Q: The target is a MarR family DNA-binding transcriptional regulator from Acidobacteriaceae.

Target sequence: MATAKKQRAAVVATEKLVELAEFRYRLRRFLSFSETASEAVGISAQQYQLLQVVAAVPAGQESSITYIAERMMVRHNSAVELVDRAEKAALVRRVADESDHRRSLVEITGRGAELLSQLVAQHLIEVEAEGPELVRTLQRLISARAATTRKGGER

Starting nanobody, numbered sequentially along the chain: EVQLVESGGGLVQPGGSLRLSCAASGFSRIVLLQAWYRQAPGKGRELVAGILLNGQLAYADSVKGRFTISRDNAKNTLYLQMNSLRPEDTAVYYCAAQWPSSSDDKSGNPYWGQGTLVTVSS

In silico complex, binder last:
């Protein structure tokens, strides 16, 4: 009884390890695609992420350096440097914050909007092609049943 | 079938104003970017102004403060109000719409109208 229960727990742990590795692999594939697509249009993956953050700012929020740092999960001084490089590349511009003169806001330029829109279109195609398997892998990891079945997985 | 038809171009003196219209039809997809581009003789096309999916506006530095992009959703029409026109604004102006690309077309290229000529000269 104790030996069979211990062996079943080891099988469950191994299956979860395999599914976690597959999930990480699928995520890395999507991020690698994003890097390649961004480089093909002449910007870095970080510049693409910055454009997304600036363009996707929710209603009631403003695209400050602090907001950008939070969304990109970087230190504030790293966000300043990223914005400086993106401004030099004519992807964004700083504008005065009329409601708080202690800070600048970041807005997308025409060139930035053009590149962002092209990249978003390419990423949506990739999501349609590769997204279903990423979702299945994540669902297996979250579900209690992922330890007993391998639905949606190729093994 | 998506169609984009521009109108409102013409000859205007420096300092003058024009309003361009782009009537759009055949939309059945999400529009990622609706934009005005321009192409001067011997130059490439450049984005002048755009409206992103979330309504955020984007302008080329050379036109910011002088041009205003807007959209009338009821008429499915995109507008470009051009004020304080300069000779360097002389170009063919194109309406463009960026759609999600299909699996058969990974370029992400926009759909284009036929263009409307704007000439700014004394």
């Amino acid at each position: 009884m104790a030996t069979a229960k211990k062996q079943r727990a080891a099988v469950v742990a191994t299956e979860k390890l395999v599914e976690l590795a597959e999930f990480r692999y699928r995520l890395r594939r999507f991020l690698s695609f994003s890097e390649t697509a961004s480089e093909a249009v002449g910007i870095s993956a970080q510049q693409y992420q910055l454009l997304q953050v600036v363009a996707a700012v929710p209603a009631g929020q403003e695209s400050s350096i602090t907001y950008i740092a939070e969304r990109m999960m970087v230190r504030h001084n790293s966000a300043v440097e990223l914005v400086d490089r993106a401004e030099k590349a004519a992807l964004v511009r700083r504008v005065a914050d009329e409601s708080d003169h202690r800070r600048s806001l970041v807005e997308i330029t025409g060139r930035g909007a053009e590149l962002l829109s092209q990249l978003v279109a390419q990423h949506l195609i990739e999501v349609e092609a590769e997204g279903p398997e990423l979702v299945r892998t994540l669902q297996r990891l979250i579900s209690a049943r992922a330890a007993t079945t391998r639905k949606g997985g190729e093994r | 079938e998506v169609q984009l038809v521009e109108s409102g171009g013409g000859l205007v003196q420096p300092g003058g104003s024009l309003r361009l219209s782009c009537a759009a039809s055949g939309f059945s997809r999400i529009v990622l970017l609706q934009a005005w581009y321009r192409q001067a003789p011997g130059k490439g096309r450049e984005l002048v102004a755009g409206i992103l999916l979330n309504g955020q506006l984007a302008y080329a530095d050379s036109v910011k403060g002088r041009f205003t992009i807007s959209r009338d959703n009821a008429k499915n029409t995109l507008y470009l109000q051009m004020n304080s026109l300069r000779p360097e604004d002389t170009a063919v102006y194109y309406c463009a719409a960026q759609w999600p690309s299909s699996s058969d077309d990974k370029s992400g290229n926009p759909y284009w109208g036929q263009g409307t000529l704007v000439t700014v000269s004394s």

A: All structures and outcomes here come from computation, not from experiment.

Q: What does A58N do to the starting nanobody?

A: Ala58 in CDR2 lightly touches target Ile108, Thr109, Gly110 and Ala113. Predicted binding is greatly reduced, and the mutant has no reliable pose. A polar amide probably suits this small, largely nonpolar patch poorly. The starting design remains the baseline.

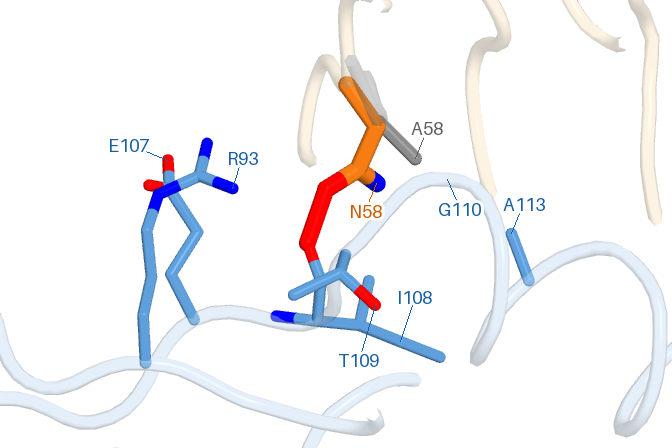
A58N, with the old side chain gray, the new one orange and target residues blue, including Ile108, Thr109, Gly110 and Ala113. Here and below, any dashes link polar atoms that lie close in one sampled model; some don't hold up in repeat predictions, and the text doesn't count them.

Q: How about L52F, also in CDR2?

A: Leu52 grazes target Ala55, Ile108, Ala113 and Ser117. The mutant ranks far worse and is dropped. It cannot be placed with confidence, but the rigid ring may be too bulky for the space leucine occupies.

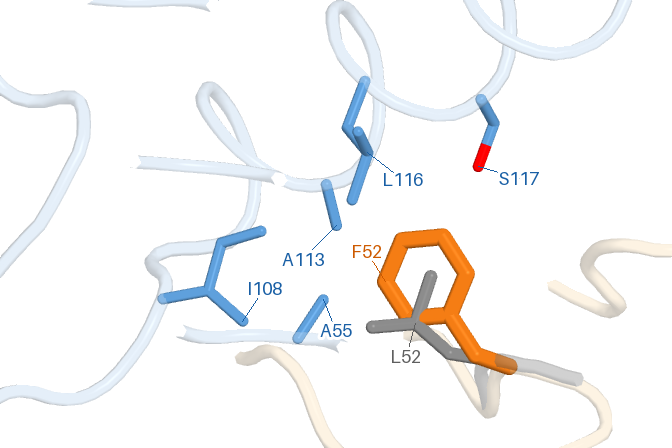
L52F laid onto the baseline pose, near target Ala55, Ile108, Ala113 and Ser117.

Q: What happens with L32R in CDR1?

A: Leu32 rests against Val120, Ala121 and Leu124 on a target helix. Predicted binding is sharply reduced, so leucine stays. No dependable pose emerges, plausibly because burying a charge against these hydrophobic residues is costly.

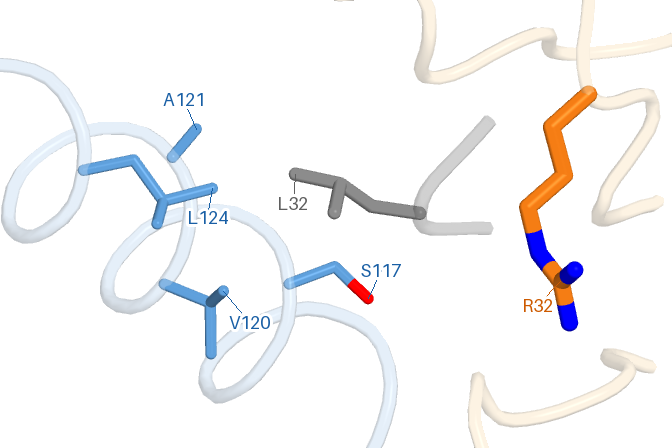
L32R laid onto the baseline pose, beside target Ser117, Val120, Ala121 and Leu124.

Q: And the pair N54F+S102Y?

A: Asn54 in CDR2 hydrogen-bonds to the backbone of target Ala55, while Ser102 in CDR3 just reaches target Ile125. This mutant ranks worse and is set aside. Its pose is uncertain. Phenylalanine's side chain cannot make that hydrogen bond, which may matter, but either mutation could be responsible.

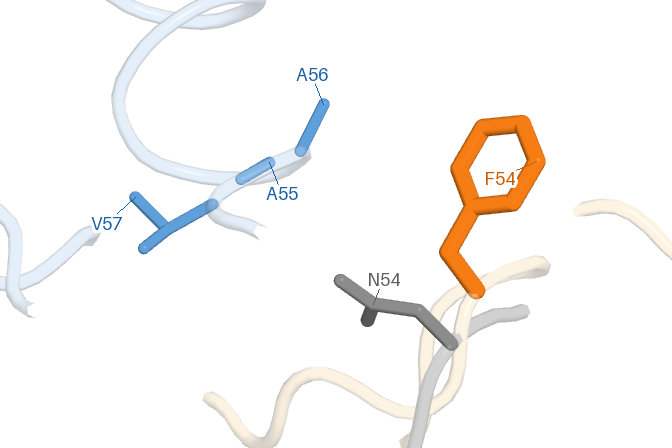
N54F with target Ala55, Ala56 and Val57.

Q: How does Q56W fare?

A: Gln56 in CDR2 hydrogen-bonds to the backbone of target Val54 and Ala55 and lies against Ala55. It ranks far worse as tryptophan, leaving the baseline as it is. There is no trustworthy pose, but a large indole probably cannot reproduce the bonds of the slender amide.

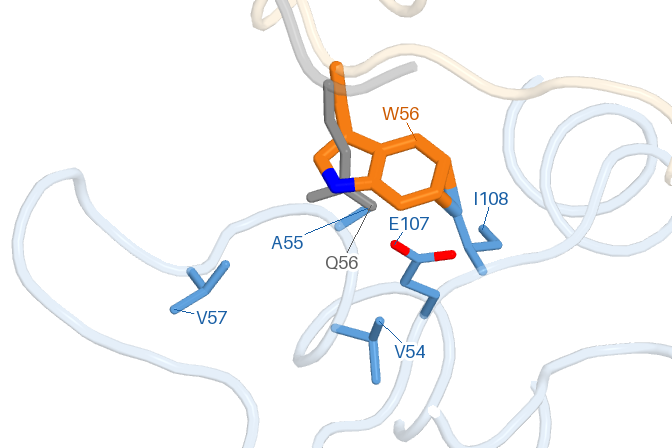
Q56W with target Val54, Ala55, Val57, Glu107 and Ile108.

Q: What about A58V?

A: Ala58, again, only skims target Ile108, Thr109, Gly110 and Ala113. Predicted binding is improved, and this mutant becomes the baseline. Val58 packs against target Gly110 and Ala113, suggesting that a little more nonpolar bulk fills the space over these small residues. Elsewhere, binder Gln98 gains contact with target Ala121, and the backbone of binder Tyr59 loses a hydrogen bond to target Arg93.

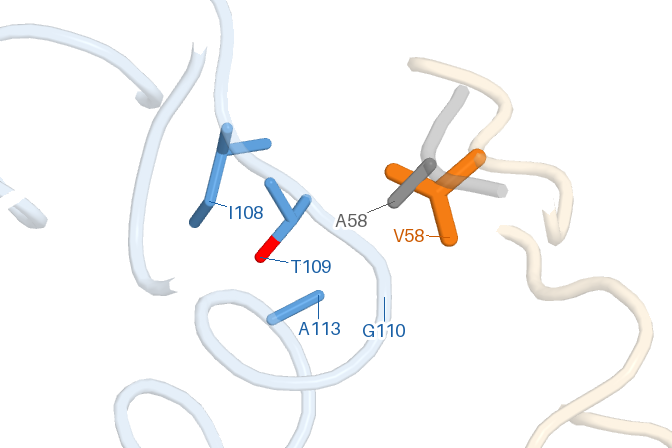
A58V with target Ile108, Thr109, Gly110 and Ala113.

Q: With Val58 in place, what does Q98Y do?

A: Gln98 in CDR3 sits against target Ser117 and Ala121. The mutant ranks better, so Q98Y is carried forward. Tyr98 contacts target Ser117 and Gln118, and its flat ring may cover the helix surface more fully. The gain comes even though binder Ser101 loses its packing against target Ile125.

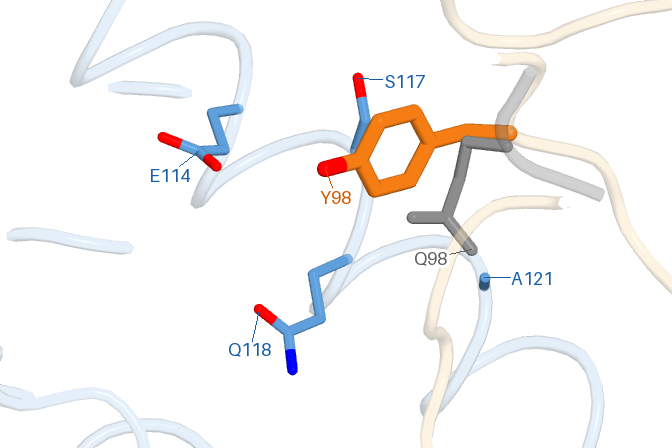
Q98Y with target Glu114, Ser117, Gln118 and Ala121.

Q: How does V58N compare with that baseline?

A: Val58 now lies against target Thr109, Gly110 and Ala113. Predicted binding is greatly reduced, and valine is retained. Asn58 hydrogen-bonds to the backbone of target Ile108 and still meets Thr109 and Gly110, but no longer packs against Ala113. Binder Leu47 gains contact with target Glu114. The new bond apparently fails to repay the cost of stripping water from the amide and giving up nonpolar contact.

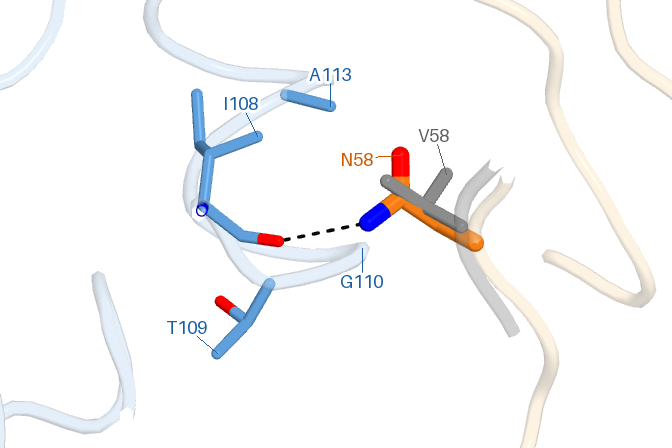
V58N with target Ile108, Thr109, Gly110 and Ala113.

Q: What is the effect of G108Q in CDR3?

A: Binder Gly108 brushes target Gln118, Ala121 and Gln122. Predicted binding is essentially unchanged, and the baseline keeps glycine. The glutamine finds no lasting contact with the target. Binder Leu47 and Pro100 gain contacts with target Glu114 and Ala121, respectively, while the backbone of binder Ser107 loses its hydrogen bond to target Gln122. These shifts may roughly cancel.

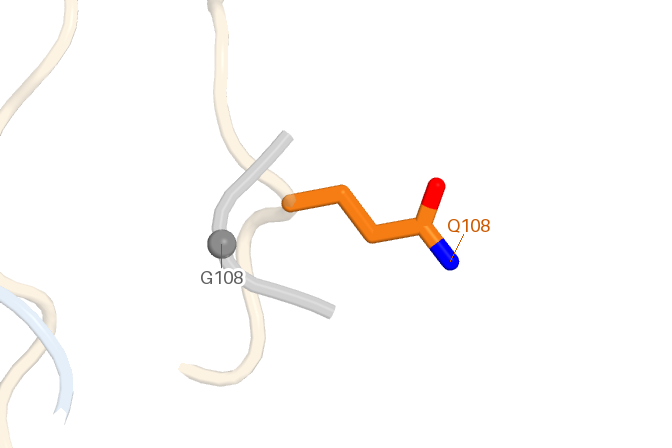
G108Q with the old binder laid onto the new pose and no target residue close enough to draw.

Q: And D105S, in the same loop?

A: Asp105 makes only glancing contact with target Ile125. The mutant ranks about the same and is not adopted. Ser105 does pack against Ile125, but so small a polar side chain probably adds little there.

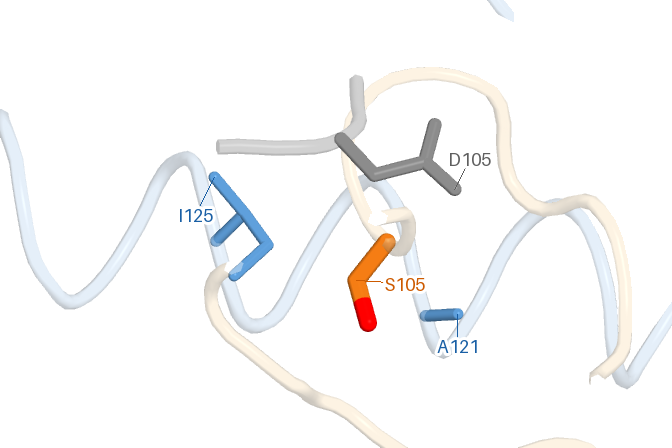
D105S with the old binder laid onto the new pose, near target Ala121 and Ile125.

Q: What comes of Q56F+Y98L?

A: In this baseline, Gln56 only grazes target Ala55 and Ile108, while Tyr98 rests on target Ser117 and Gln118. The pair ranks far worse, and neither mutation is kept. No reliable pose is found. Losing the amide, the tyrosine ring or both could explain the drop.

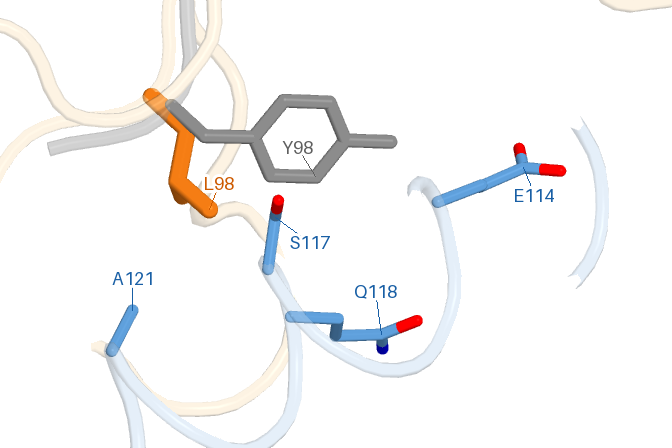
Y98L laid onto the baseline pose, beside target Glu114, Ser117, Gln118 and Ala121.

Q: Where does N54S rank?

A: Asn54 hydrogen-bonds to the backbone of target Ala55. With serine the design ranks better and becomes the baseline. Ser54 keeps that bond, binder Gln56 regains its bond to the backbone of target Val54, and binder Leu52 and Leu47 pack against target Ile108 and Glu114, respectively. The shorter side chain may let CDR2 settle closer.

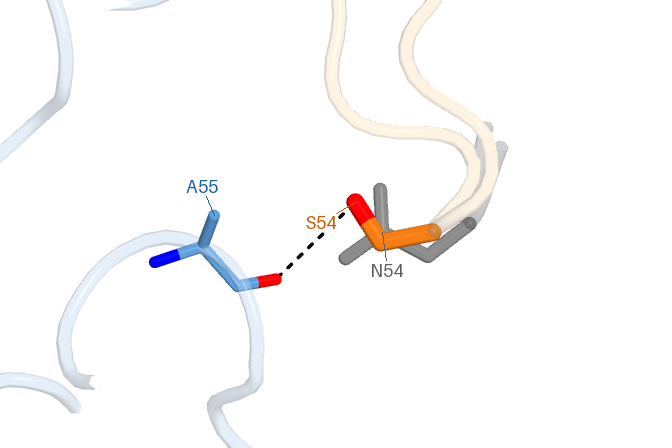
N54S with target Ala55.

Q: What does L33Q do in CDR1?

A: Leu33 lies against target Ala113 and Ser117. Predicted binding is much reduced, so the mutation is discarded. The mutant has no well-defined pose. Glutamine is close to leucine in size, which points to polarity as the likely problem.

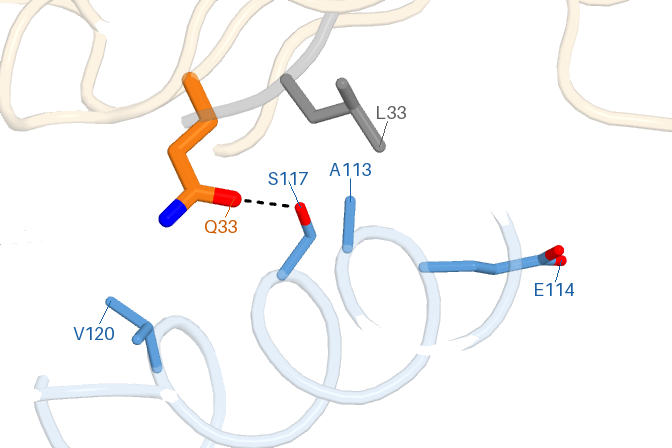
L33Q with target Ala113, Glu114, Ser117 and Val120.

Q: How about I30V+S101G?

A: Ile30 in CDR1 just reaches target Leu124, and Ser101 in CDR3 skims target Ile125. Predicted binding is improved, and both mutations join the baseline. Val30 still touches Leu124 only lightly and Gly101 has no persistent contact, but binder Pro100 now packs against Ile125. Glycine might let the loop adjust, though the mutated residues' own contacts do not explain the gain, and neither can be credited alone.

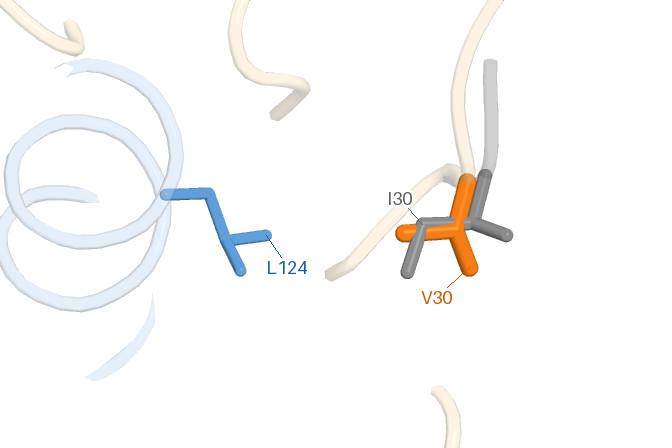
I30V with target Leu124.

Q: What happens with L52S?

A: Leu52 now nestles against target Ile108 and Ala113. The mutant ranks far worse, and the baseline stands. Its pose is unresolved, but serine is probably too small and polar to cover this patch. Together with L52F, this suggests that both shape and hydrophobicity matter here.

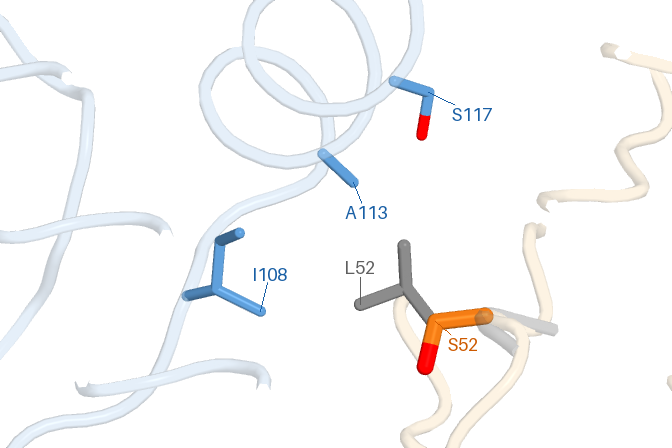
L52S laid onto the baseline pose, near target Ile108, Ala113 and Ser117.

Q: And Q56K+P100L?

A: Gln56 hydrogen-bonds to the backbone of target Val54 and Ala55, and Pro100 sits against target Leu124 and Ile125. Predicted binding is greatly reduced, so both mutations are dropped. Lys56 merely brushes Val54 and Ala55, and Leu100 packs only against Leu124. Binder Arg29 also loses its salt bridge to target Glu128, binder Leu52 its packing against target Ile108, and binder Asn109 its hydrogen bond to target Gln118. The interface seems to loosen broadly, and either mutation could contribute.

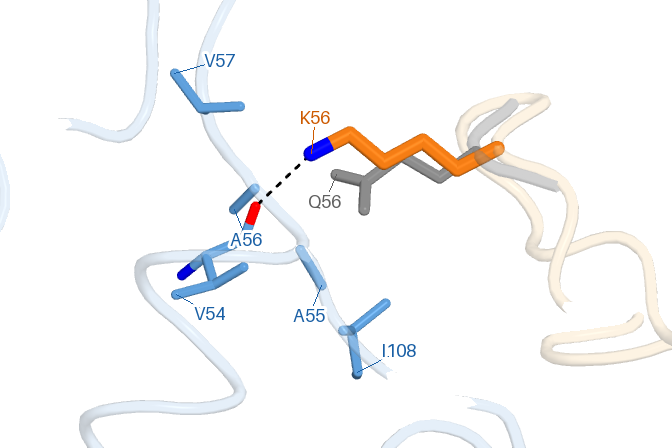
Q56K with target Val54, Ala55, Ala56, Val57 and Ile108.

Q: Which design ranks best overall?

A: The one carrying I30V+N54S+A58V+Q98Y+S101G. It ranks far better than the start, and its interface is predicted with confidence.

Its sequence: EVQLVESGGGLVQPGGSLRLSCAASGFSRVVLLQAWYRQAPGKGRELVAGILLSGQLVYADSVKGRFTISRDNAKNTLYLQMNSLRPEDTAVYYCAAYWPGSSDDKSGNPYWGQGTLVTVSS

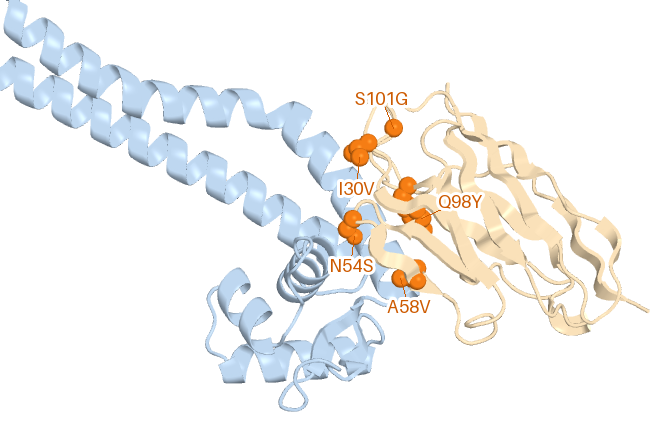
The whole final complex, with the target pale blue, the binder pale orange and side chains that differ from the start as orange spheres.

Q: What does this target want from a binder?

A: The predictions favor well-fitted, mostly nonpolar side chains along the target helix from Gly110 to Ile125. Binder Val58 covers target Gly110 and Ala113, binder Leu52 meets target Ile108 and Ala113, and binder Leu33 and Leu32 continue along the helix to Ala121. Tyrosine is preferred to glutamine at binder position 98, over target Glu114, Ser117 and Gln118. Binder Pro100 covers target Leu124 and Ile125, though it is never varied alone.

At the backbone of target Val54 and Ala55, the predictions favor neutral hydrogen-bonding partners: a short serine at binder position 54 and glutamine at 56. Binder Arg29, Tyr37, Ser107 and Asn109 add modelled polar contacts whose individual worth is untested, while the mutations at binder positions 105 and 108 make little difference.

The changes to avoid in the binder, according to the predictions, are a charge at 32, polar side chains at 33, 52 or 58, and bulky aromatic rings at 52 or 56.